Mutating a minibinder against TraL

The target is TraL, a protein from Dichelobacter nodosus. The sequence used here may be just one domain of it.

Target sequence: MTMKKYALPIISSIALATFTIYSSPAIAASQDECAIWLCAPSGFPSGCAAAKKAMKHRIRKGKSPLPPFSACAVKDKQTNPDDFTYTFKKVLKIEEHRVCERYIERKNKTSCTAYKTVPAHFRAGNSCYKGRKTKDNDPEKIAGCSAVLFELKVFEKGQQFGESFYFQ

The binder is a 68-residue minibinder that meets TraL with two helices.

Starting design: QSKEQLKKFLEISFRDLLQALQSQFQKEIKEAEKKGDYKNVRKLKSMYKKQKKSLRKIYFEVIESVEQ

Predicted complex (target, then binder):
């Protein structure tokens, strides 16, 4: 009973995964992509629709949300393009909610006797659910979690400019 | 304070983006002139004017939004 799987096919599959190692020269940046550097720190106002579309397109393609600033600008005596950076990650939007702070048990019944208000905030995370769905049960929802968002922050020399931008 | 810092960042970014746009088109226009391809020279000049106008429009709308 030699079974269905042989080591040779598995080894061949592993070798195919190495084809992607030699990516890639710097990509050329379009005007709409370079405009993300103007638009993101201000929250993509109405004139920034094309730049916002370009950013979302890049994310769909698995690229960074902005091109390197050095692809959009030349070094001069006043600025170094390498000083312009960003951070991009998923966060959970946690709405203001209450949690039970104190319990009382009477006759097999647990009742909450005091509540603490948790203010609205963002926290690191990729899902509003604690764990994955199984055939036997749905996972518990993180209290107050209303959305999973992208968070984009833009920096010059490590100093954040503008506000963080949150989007789906 | 933080509005002034954001406006300064936006001014620097816009200046650098515009300078790179101009430099890229100037190089391409010079190459087309060298080849005598004057149809392409006119096309490149028109594209530069259009893209410059678009970038300036974005900049002024962003600055206006910050000032609100």
């Amino acid at each position: 009973m030699t079974m269905k799987k042989y080591a040779l096919p598995i080894i061949s599959s592993i070798a195919l995964a190495t084809f992607t190692i030699y990516s890639s020269p710097a990509i050329a940046a379009s005007q709409d992509e370079c405009a993300i550097w103007l638009c993101a720190p201000s929250g993509f106002p109405s004139g920034c629709a094309a730049a916002k579309k370009a950013m979302k397109h890049r994310i769909r393609k698995g690229k960074s949300p902005l091109p390197p600033f050095s692809a959009c600008a030349v070094k001069d005596k006043q600025t170094n393009p390498d000083d312009f950076t960003y951070t991009f990650k998923k966060v959970l939007k946690i709405e203001e909610h209450r949690v039970c702070e104190r319990y009382i048990e009477r006759k097999n019944k647990t009742s909450c006797t005091a509540y603490k208000t948790v203010p609205a905030h963002f926290r690191a995370g990729n899902s509003c659910y604690k764990g994955r769905k199984t055939k036997d049960n749905d996972p518990e929802k993180i209290a107050g979690c209303s959305a999973v968002l992208f968070e984009l922050k833009v920096f010059e020399k490590g100093q954040q400019f503008g506000e963080s931008f949150y989007f789906q | 304070q933080s509005k002034e810092q954001l406006k300064k960042f936006l001014e620097i970014s816009f200046r650098d983006l515009l300078q790179a746009l101009q430099s890229q088109f100037q190089k391409e226009i010079k190459e087309a002139e060298k080849k005598g391809d004057y149809k392409n020279v006119r096309k490149l000049k028109s594209m530069y004017k259009k893209q410059k106008k678009s970038l300036r429009k974005i900049y002024f709308e962003v600055i206006e939004s910050v000032e609100q």

The site on TraL combines helical residues such as Leu38, Pro41 and Phe69, strand residues such as Phe84 and Val154, and loops around Pro45, Asp76 and Phe161. Every structure here is computed, and every statement about binding comes from a prediction, not a measurement. Each trial mutates the best binder so far, called the parent sequence, and is compared with it.

Trial 1. The L10F variant shows greatly reduced predicted binding to the target. Leu10, in the binder's first helix, rests against the target's Leu38. With phenylalanine there, the complex can no longer be modelled reliably. Both side chains are hydrophobic, so the likely problem is shape: a rigid ring may not fit where a branched leucine does. The parent sequence stays.

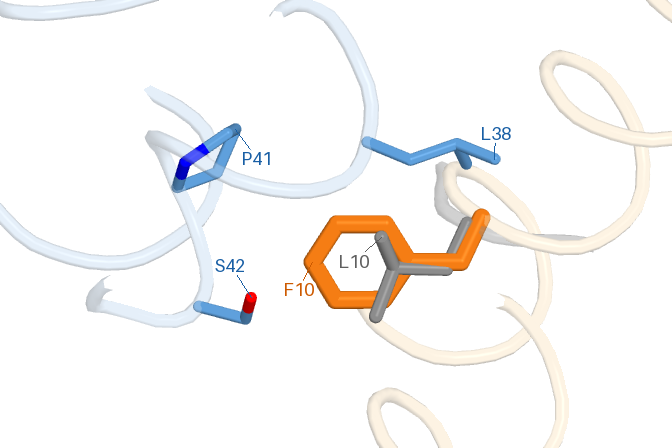
L10F beside the target's Leu38, Pro41 and Ser42, with the old side chain in gray, the new one in orange and target residues in blue. Each close-up shows one of several predicted models, with close polar atoms joined by dashes; only those that persist from model to model count as bonds in the text.

Trial 2. Once I12T is introduced, the design becomes a much weaker binder in the prediction. Ile12, also in the first helix, lies against the target's Thr79, and the variant has no dependable placement on TraL. Threonine keeps the branching but is smaller and more polar, which may remove nonpolar contact that this particular parent needs. Ile12 is retained.

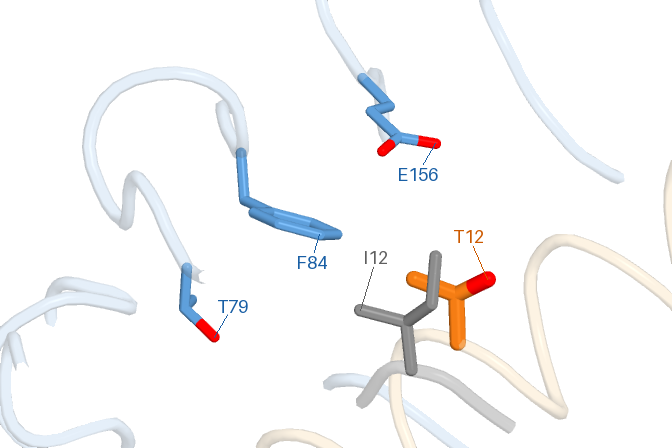
I12T with the target's Thr79, Phe84 and Glu156.

Trial 3. Following Q19N and S65H, the binder is predicted to bind more strongly. In the first helix, Gln19 touches the target's Val74, while the shorter Asn19 has no consistent partner. In the second, His65 keeps serine's contact with the target's Pro45 and adds a hydrogen bond to the backbone of Ser42. Meanwhile the binder's Arg15 gains a hydrogen bond to the target's Thr79, and Ile12 loses its contact there. Histidine's longer reach is a plausible benefit, but neither mutation is tested alone. Both enter the parent sequence.

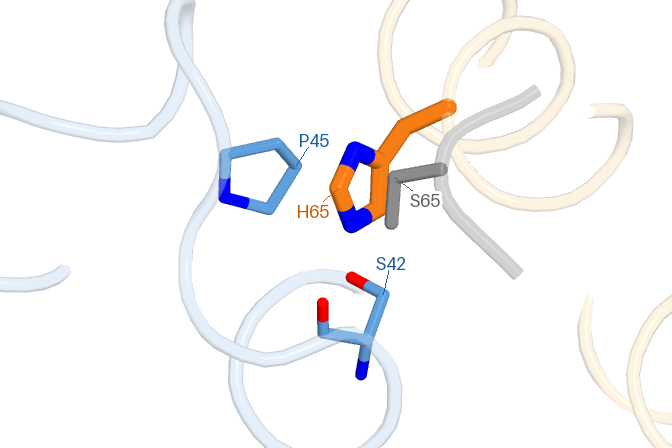
S65H with the target's Ser42 and Pro45.

Trial 4. The Q51D variant shows a large drop in predicted binding. In the second helix, Asp51 keeps both the contact and the backbone hydrogen bond that Gln51 makes with the target's Gln31, so local contacts do not explain the result. Farther away, the binder's Phe14 gains the target's Leu38, but Arg15 loses its salt bridge to Asp76 and its hydrogen bond to Thr79. The new charge may be unsettling the overall fit. Gln51 stays.

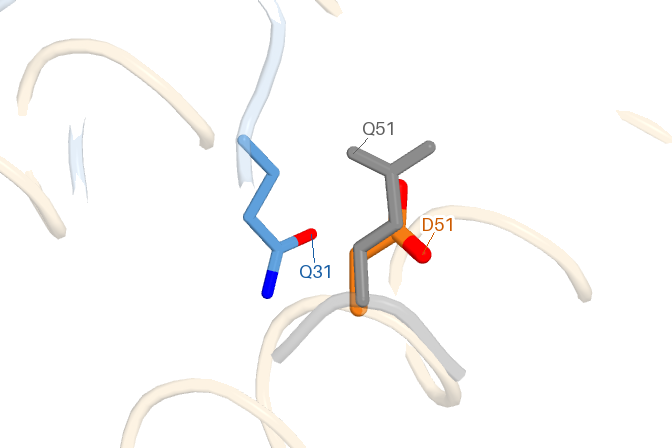
Q51D with the target's Gln31.

Trial 5. With Q24A, the design is expected to be a far weaker binder. Gln24, in the first helix, only grazes the target's Ala15, yet the alanine variant yields no trustworthy model of the complex. So faint a contact cannot account for the loss, and the mutation is dropped.

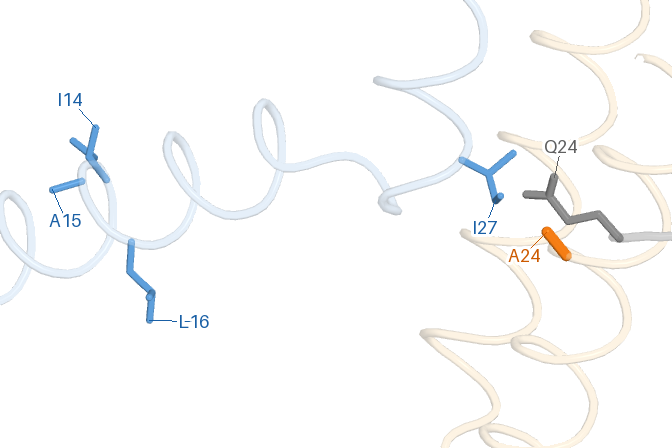
Q24A with the target's Ile14, Ala15, Leu16 and Ile27.

Trial 6. Following L17I, modelled binding is stronger. Leu17 of the first helix sits in a hydrophobic patch formed by the target's Cys34, Leu38, Phe69 and Cys72, and Ile17 meets the same residues. The binder's Phe14 now reaches the target's Leu38, while Arg15 gives up its hydrogen bond to Thr79. Isoleucine is the same size as leucine but branches closer to the backbone, so the gain may come from a subtly better fit. L17I joins the parent sequence.

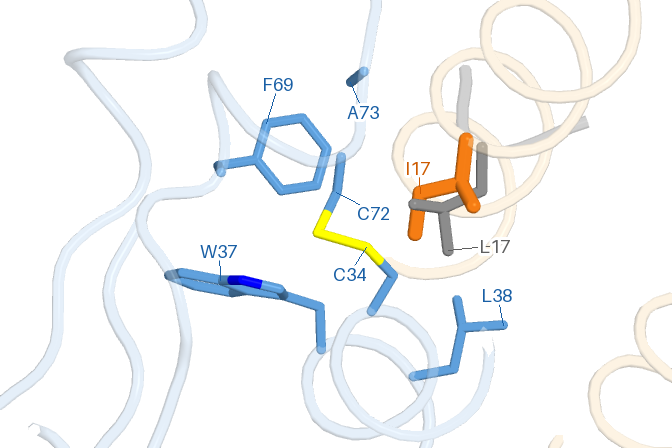
L17I among the target's Cys34, Trp37, Leu38, Phe69, Cys72 and Ala73.

Trial 7. The variant with F9I and E61A shows sharply reduced predicted binding. Phe9 of the first helix nestles among the target's Pro41, Phe84, Val154, Glu156 and Phe161. Glu61 of the second, hydrogen-bonded to the backbone of the target's Gly47 at the start, now only brushes Ser46 and Gly47. The double mutant has no reliable bound arrangement. Losing a ring from a largely hydrophobic pocket is an obvious suspect, but the effects cannot be separated. Neither mutation is kept.

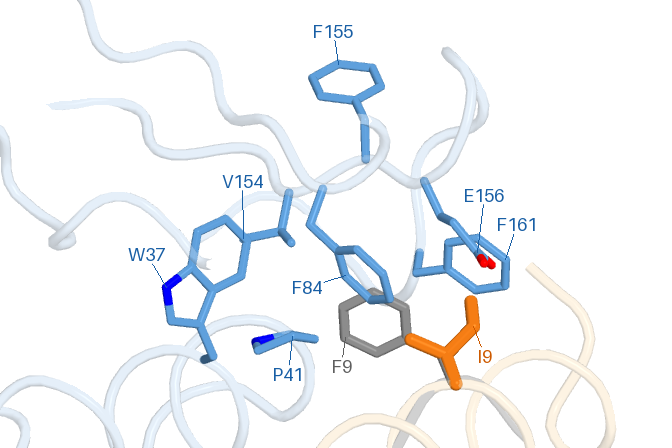
F9I, with the variant laid onto the earlier design's pose, among target residues including Trp37, Pro41, Phe84, Val154 and Phe161.

Trial 8. Once R15E is introduced, the design is predicted to be a weaker binder. In this parent, Arg15 of the first helix makes only light contact with the target's Gln78, and Glu15 finds no lasting partner. The same target loop carries Asp76, arginine's salt-bridge partner in earlier models, so a negative charge is probably a poor match here. Arg15 stays.

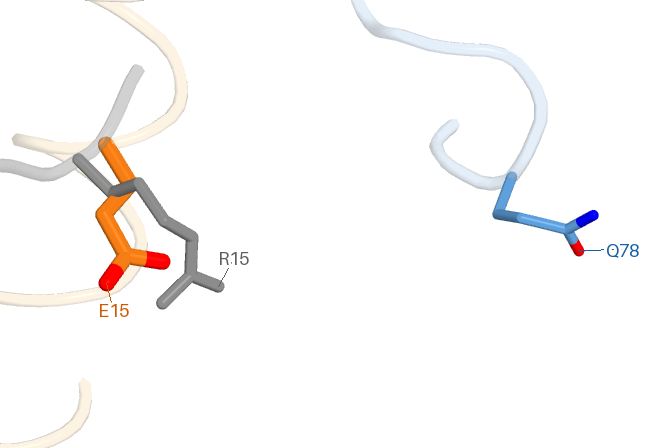
R15E with the target's Gln78.

Trial 9. Following I58Y, the binder is expected to bind about as strongly as before. Ile58, in the second helix, skims the target's Ala35, Leu38, Cys39, Gly47 and Cys48. Tyr58 presses against Ala35, Cys39, Cys48 and Ala51, and hydrogen-bonds to Asp32 and the Ala51 backbone. The binder's Val62 also picks up the target's Leu38 and Cys39. Added contacts need not improve a prediction, perhaps because burying polar groups has its own cost. The parent sequence is unchanged.

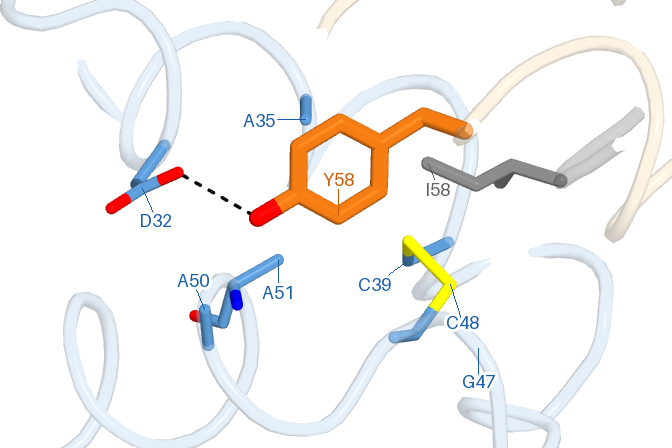
I58Y with target residues including Asp32, Ala35, Cys39, Cys48 and Ala51.

Trial 10. The E61H variant shows greatly reduced binding in the prediction. Glu61 sits at the edge of the target's Ser46 and Gly47, and with histidine the binder's placement becomes uncertain. Those slight contacts explain little, but both variants lacking Glu61 fare badly, suggesting that its charge or polar tip matters. This is also a reason not to pin trial 7 on F9I alone. Glu61 remains.

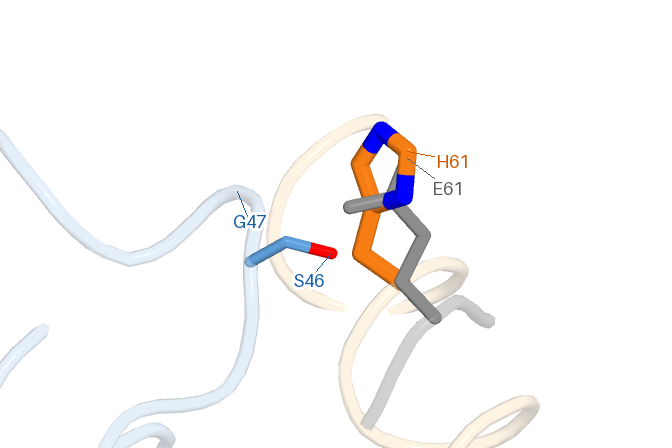
E61H with the target's Ser46 and Gly47.

Trial 11. With D16G in place, the design becomes a tighter binder in the model. Asp16 of the first helix touches the target's Phe69 and hydrogen-bonds to Thr79, but also lies close to the like-charged Asp76. Gly16 instead forms a backbone-to-backbone hydrogen bond with the target's Val74. Glycine is usually costly in a helix, but here it probably relieves repulsion and lets the chains draw closer.

Nearby contacts shift too. The binder's Gln5 gains the target's Gly162, Lys8 gains Phe161, and Leu6 trades Gly162 for Phe165, while Phe9 loses Glu156 and Phe14 loses Leu38. D16G is carried forward.

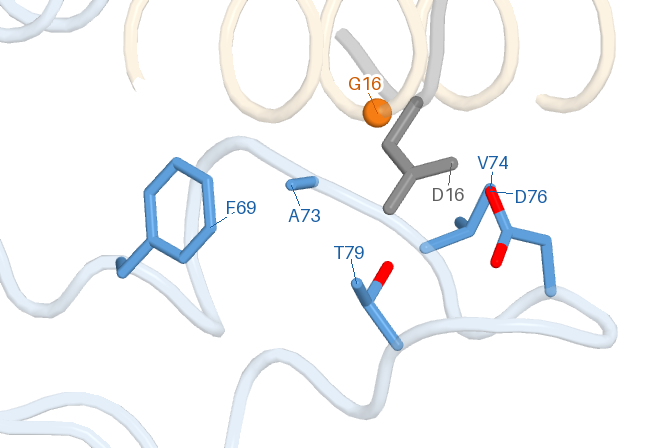
D16G with the target's Phe69, Ala73, Val74, Asp76 and Thr79.

Trial 12. Following F14H and V66I, predicted binding is about as strong as before. In the first helix, histidine just brushes the target's Leu38, as phenylalanine does. In the second, isoleucine and valine alike only graze the target's Ser42. Both positions seem peripheral enough to tolerate this pair of mutations, which is not adopted.

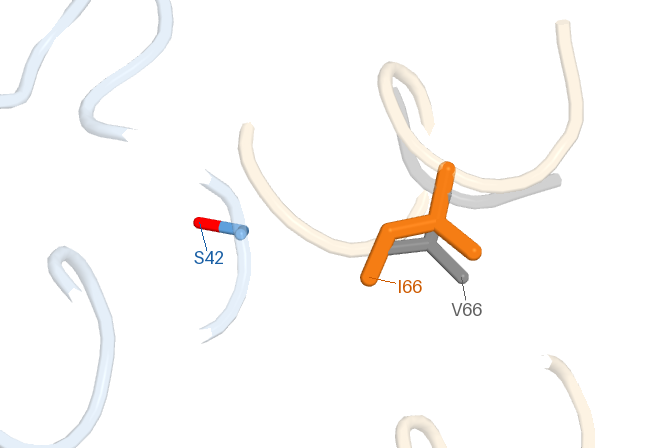
V66I near the target's Ser42, with the old binder laid onto the new pose.

Trial 13. The L55I variant shows essentially unchanged predicted binding. Leu55 of the second helix has a faint contact with the target's Leu38, whereas Ile55 leans on Gln31. The binder's Ser54 gains a hydrogen bond to that same glutamine, and Ile17 loses the target's Cys34. These changes may cancel out, and the parent sequence stays.

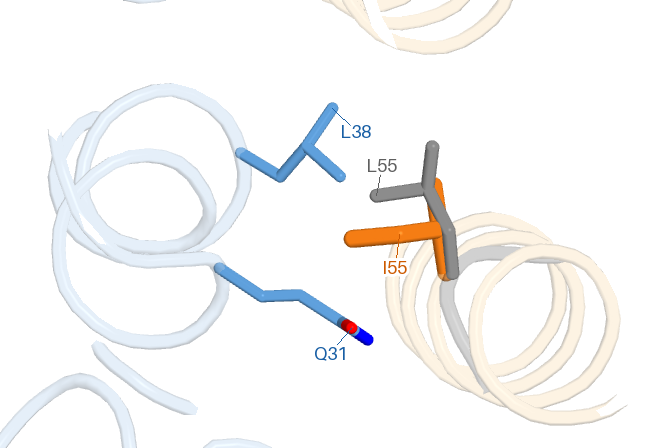
L55I with the target's Gln31 and Leu38.

Trial 14. Once I12T and A20G are introduced, the design is modelled as neither a tighter nor a weaker binder. Ile12 now lies against the target's Phe69, Thr79 and Phe161, while Thr12 only skims Gln78, Thr79, Phe84 and Glu156. Along the same helix, Gly20 loosens alanine's contact with the target's Ala73 and Val74. The binder's Leu6 moves from the target's Pro41 and Phe165 to Phe161 and Gly162, Phe9 regains Glu156, and Gln5 loses Gly162.

The contrast with trial 2 shows that the effect of I12T depends on context. Either A20G or the mutations adopted since could be compensating. The pair is not kept.

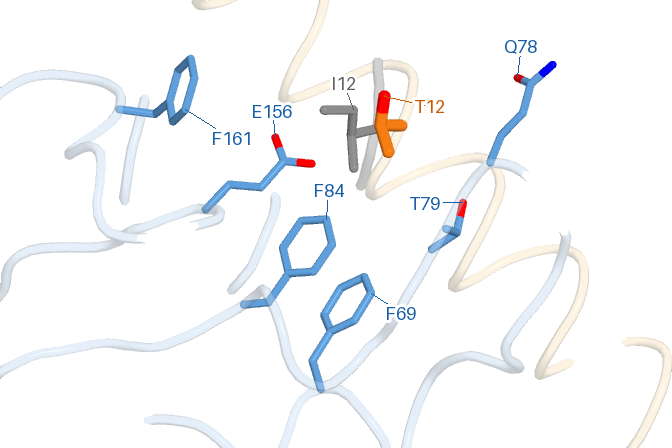
I12T with the target's Phe69, Gln78, Thr79, Phe84, Glu156 and Phe161.

Trial 15. Following R15L and Y59Q, the binder is predicted to bind far more weakly. Arg15 forms a salt bridge with the target's Asp76 in this parent, whereas Leu15 merely grazes Gln78. In the second helix, Gln59 loses tyrosine's light touch on the target's Leu38. The binder's Ile12 and Ala20 lose the target's Phe69 and Val74, respectively, although His65 regains its bond to the Ser42 backbone. Together with trial 8, this suggests that position 15 benefits from positive charge, though Y59Q may contribute. Both mutations are discarded.

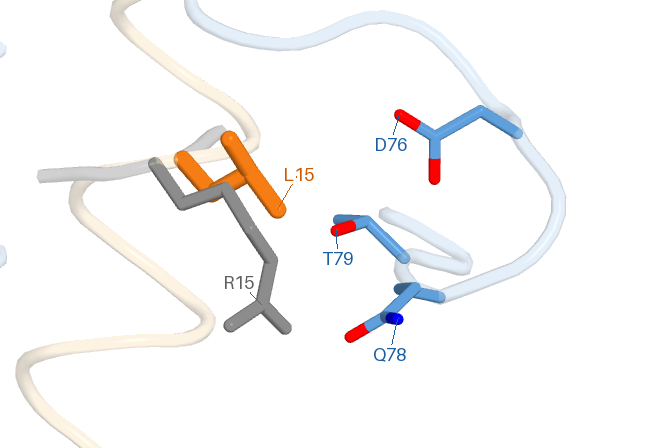
R15L with the target's Asp76, Gln78 and Thr79.

Trial 16. The Q1S variant shows about the same predicted binding. Gln1, at the binder's loose N-terminus, hardly reaches the target's Glu163, and serine has no stable contact. There appears to be little to lose here, and the parent sequence stands.

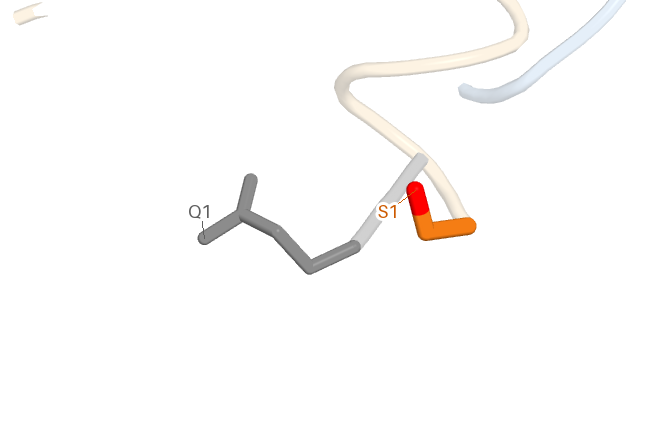
Q1S, with the old binder laid onto the new pose and no target residue close enough to draw.

The best design overall is the one from trial 11, carrying D16G, L17I, Q19N and S65H. Its predicted binding is far better than the starting design's, and its interface is modelled with confidence.

Final design: QSKEQLKKFLEISFRGILNALQSQFQKEIKEAEKKGDYKNVRKLKSMYKKQKKSLRKIYFEVIEHVEQ

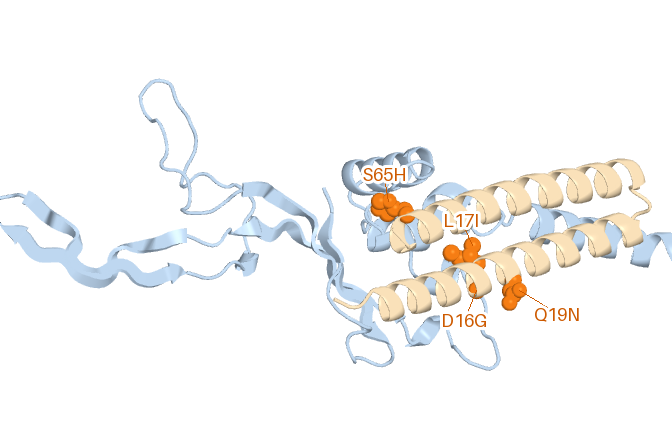
The final complex, with the target in pale blue, the binder in pale orange and side chains that differ from the start as orange spheres.

For TraL, the predictions favor a first helix with a closely fitted hydrophobic face. The binder's Phe9 sits among the target's Trp37, Pro41, Phe84, Val154 and Phe161, with Leu6 alongside on Pro41 and Phe165. Leu10 meets the target's Leu38, and Ile17 meets Cys34 and Cys72. Ile12 covers the target's Phe69, Thr79 and Phe161, although threonine is tolerated there in one context. Beside the target's Val74 and Asp76, the models prefer glycine at binder position 16 and positively charged arginine at 15.

On the second helix, they favor keeping neutral Gln51 against the target's Gln31 and Glu61 near Gly47. Val62 and His65 rest on the target's Pro45, though histidine's benefit is seen only together with Asn19. The predictions argue against acidic side chains at binder positions 15, 16 and 51, phenylalanine at 10 and histidine at 61. They also warn against trimming Gln24 to alanine, however slight its contact looks.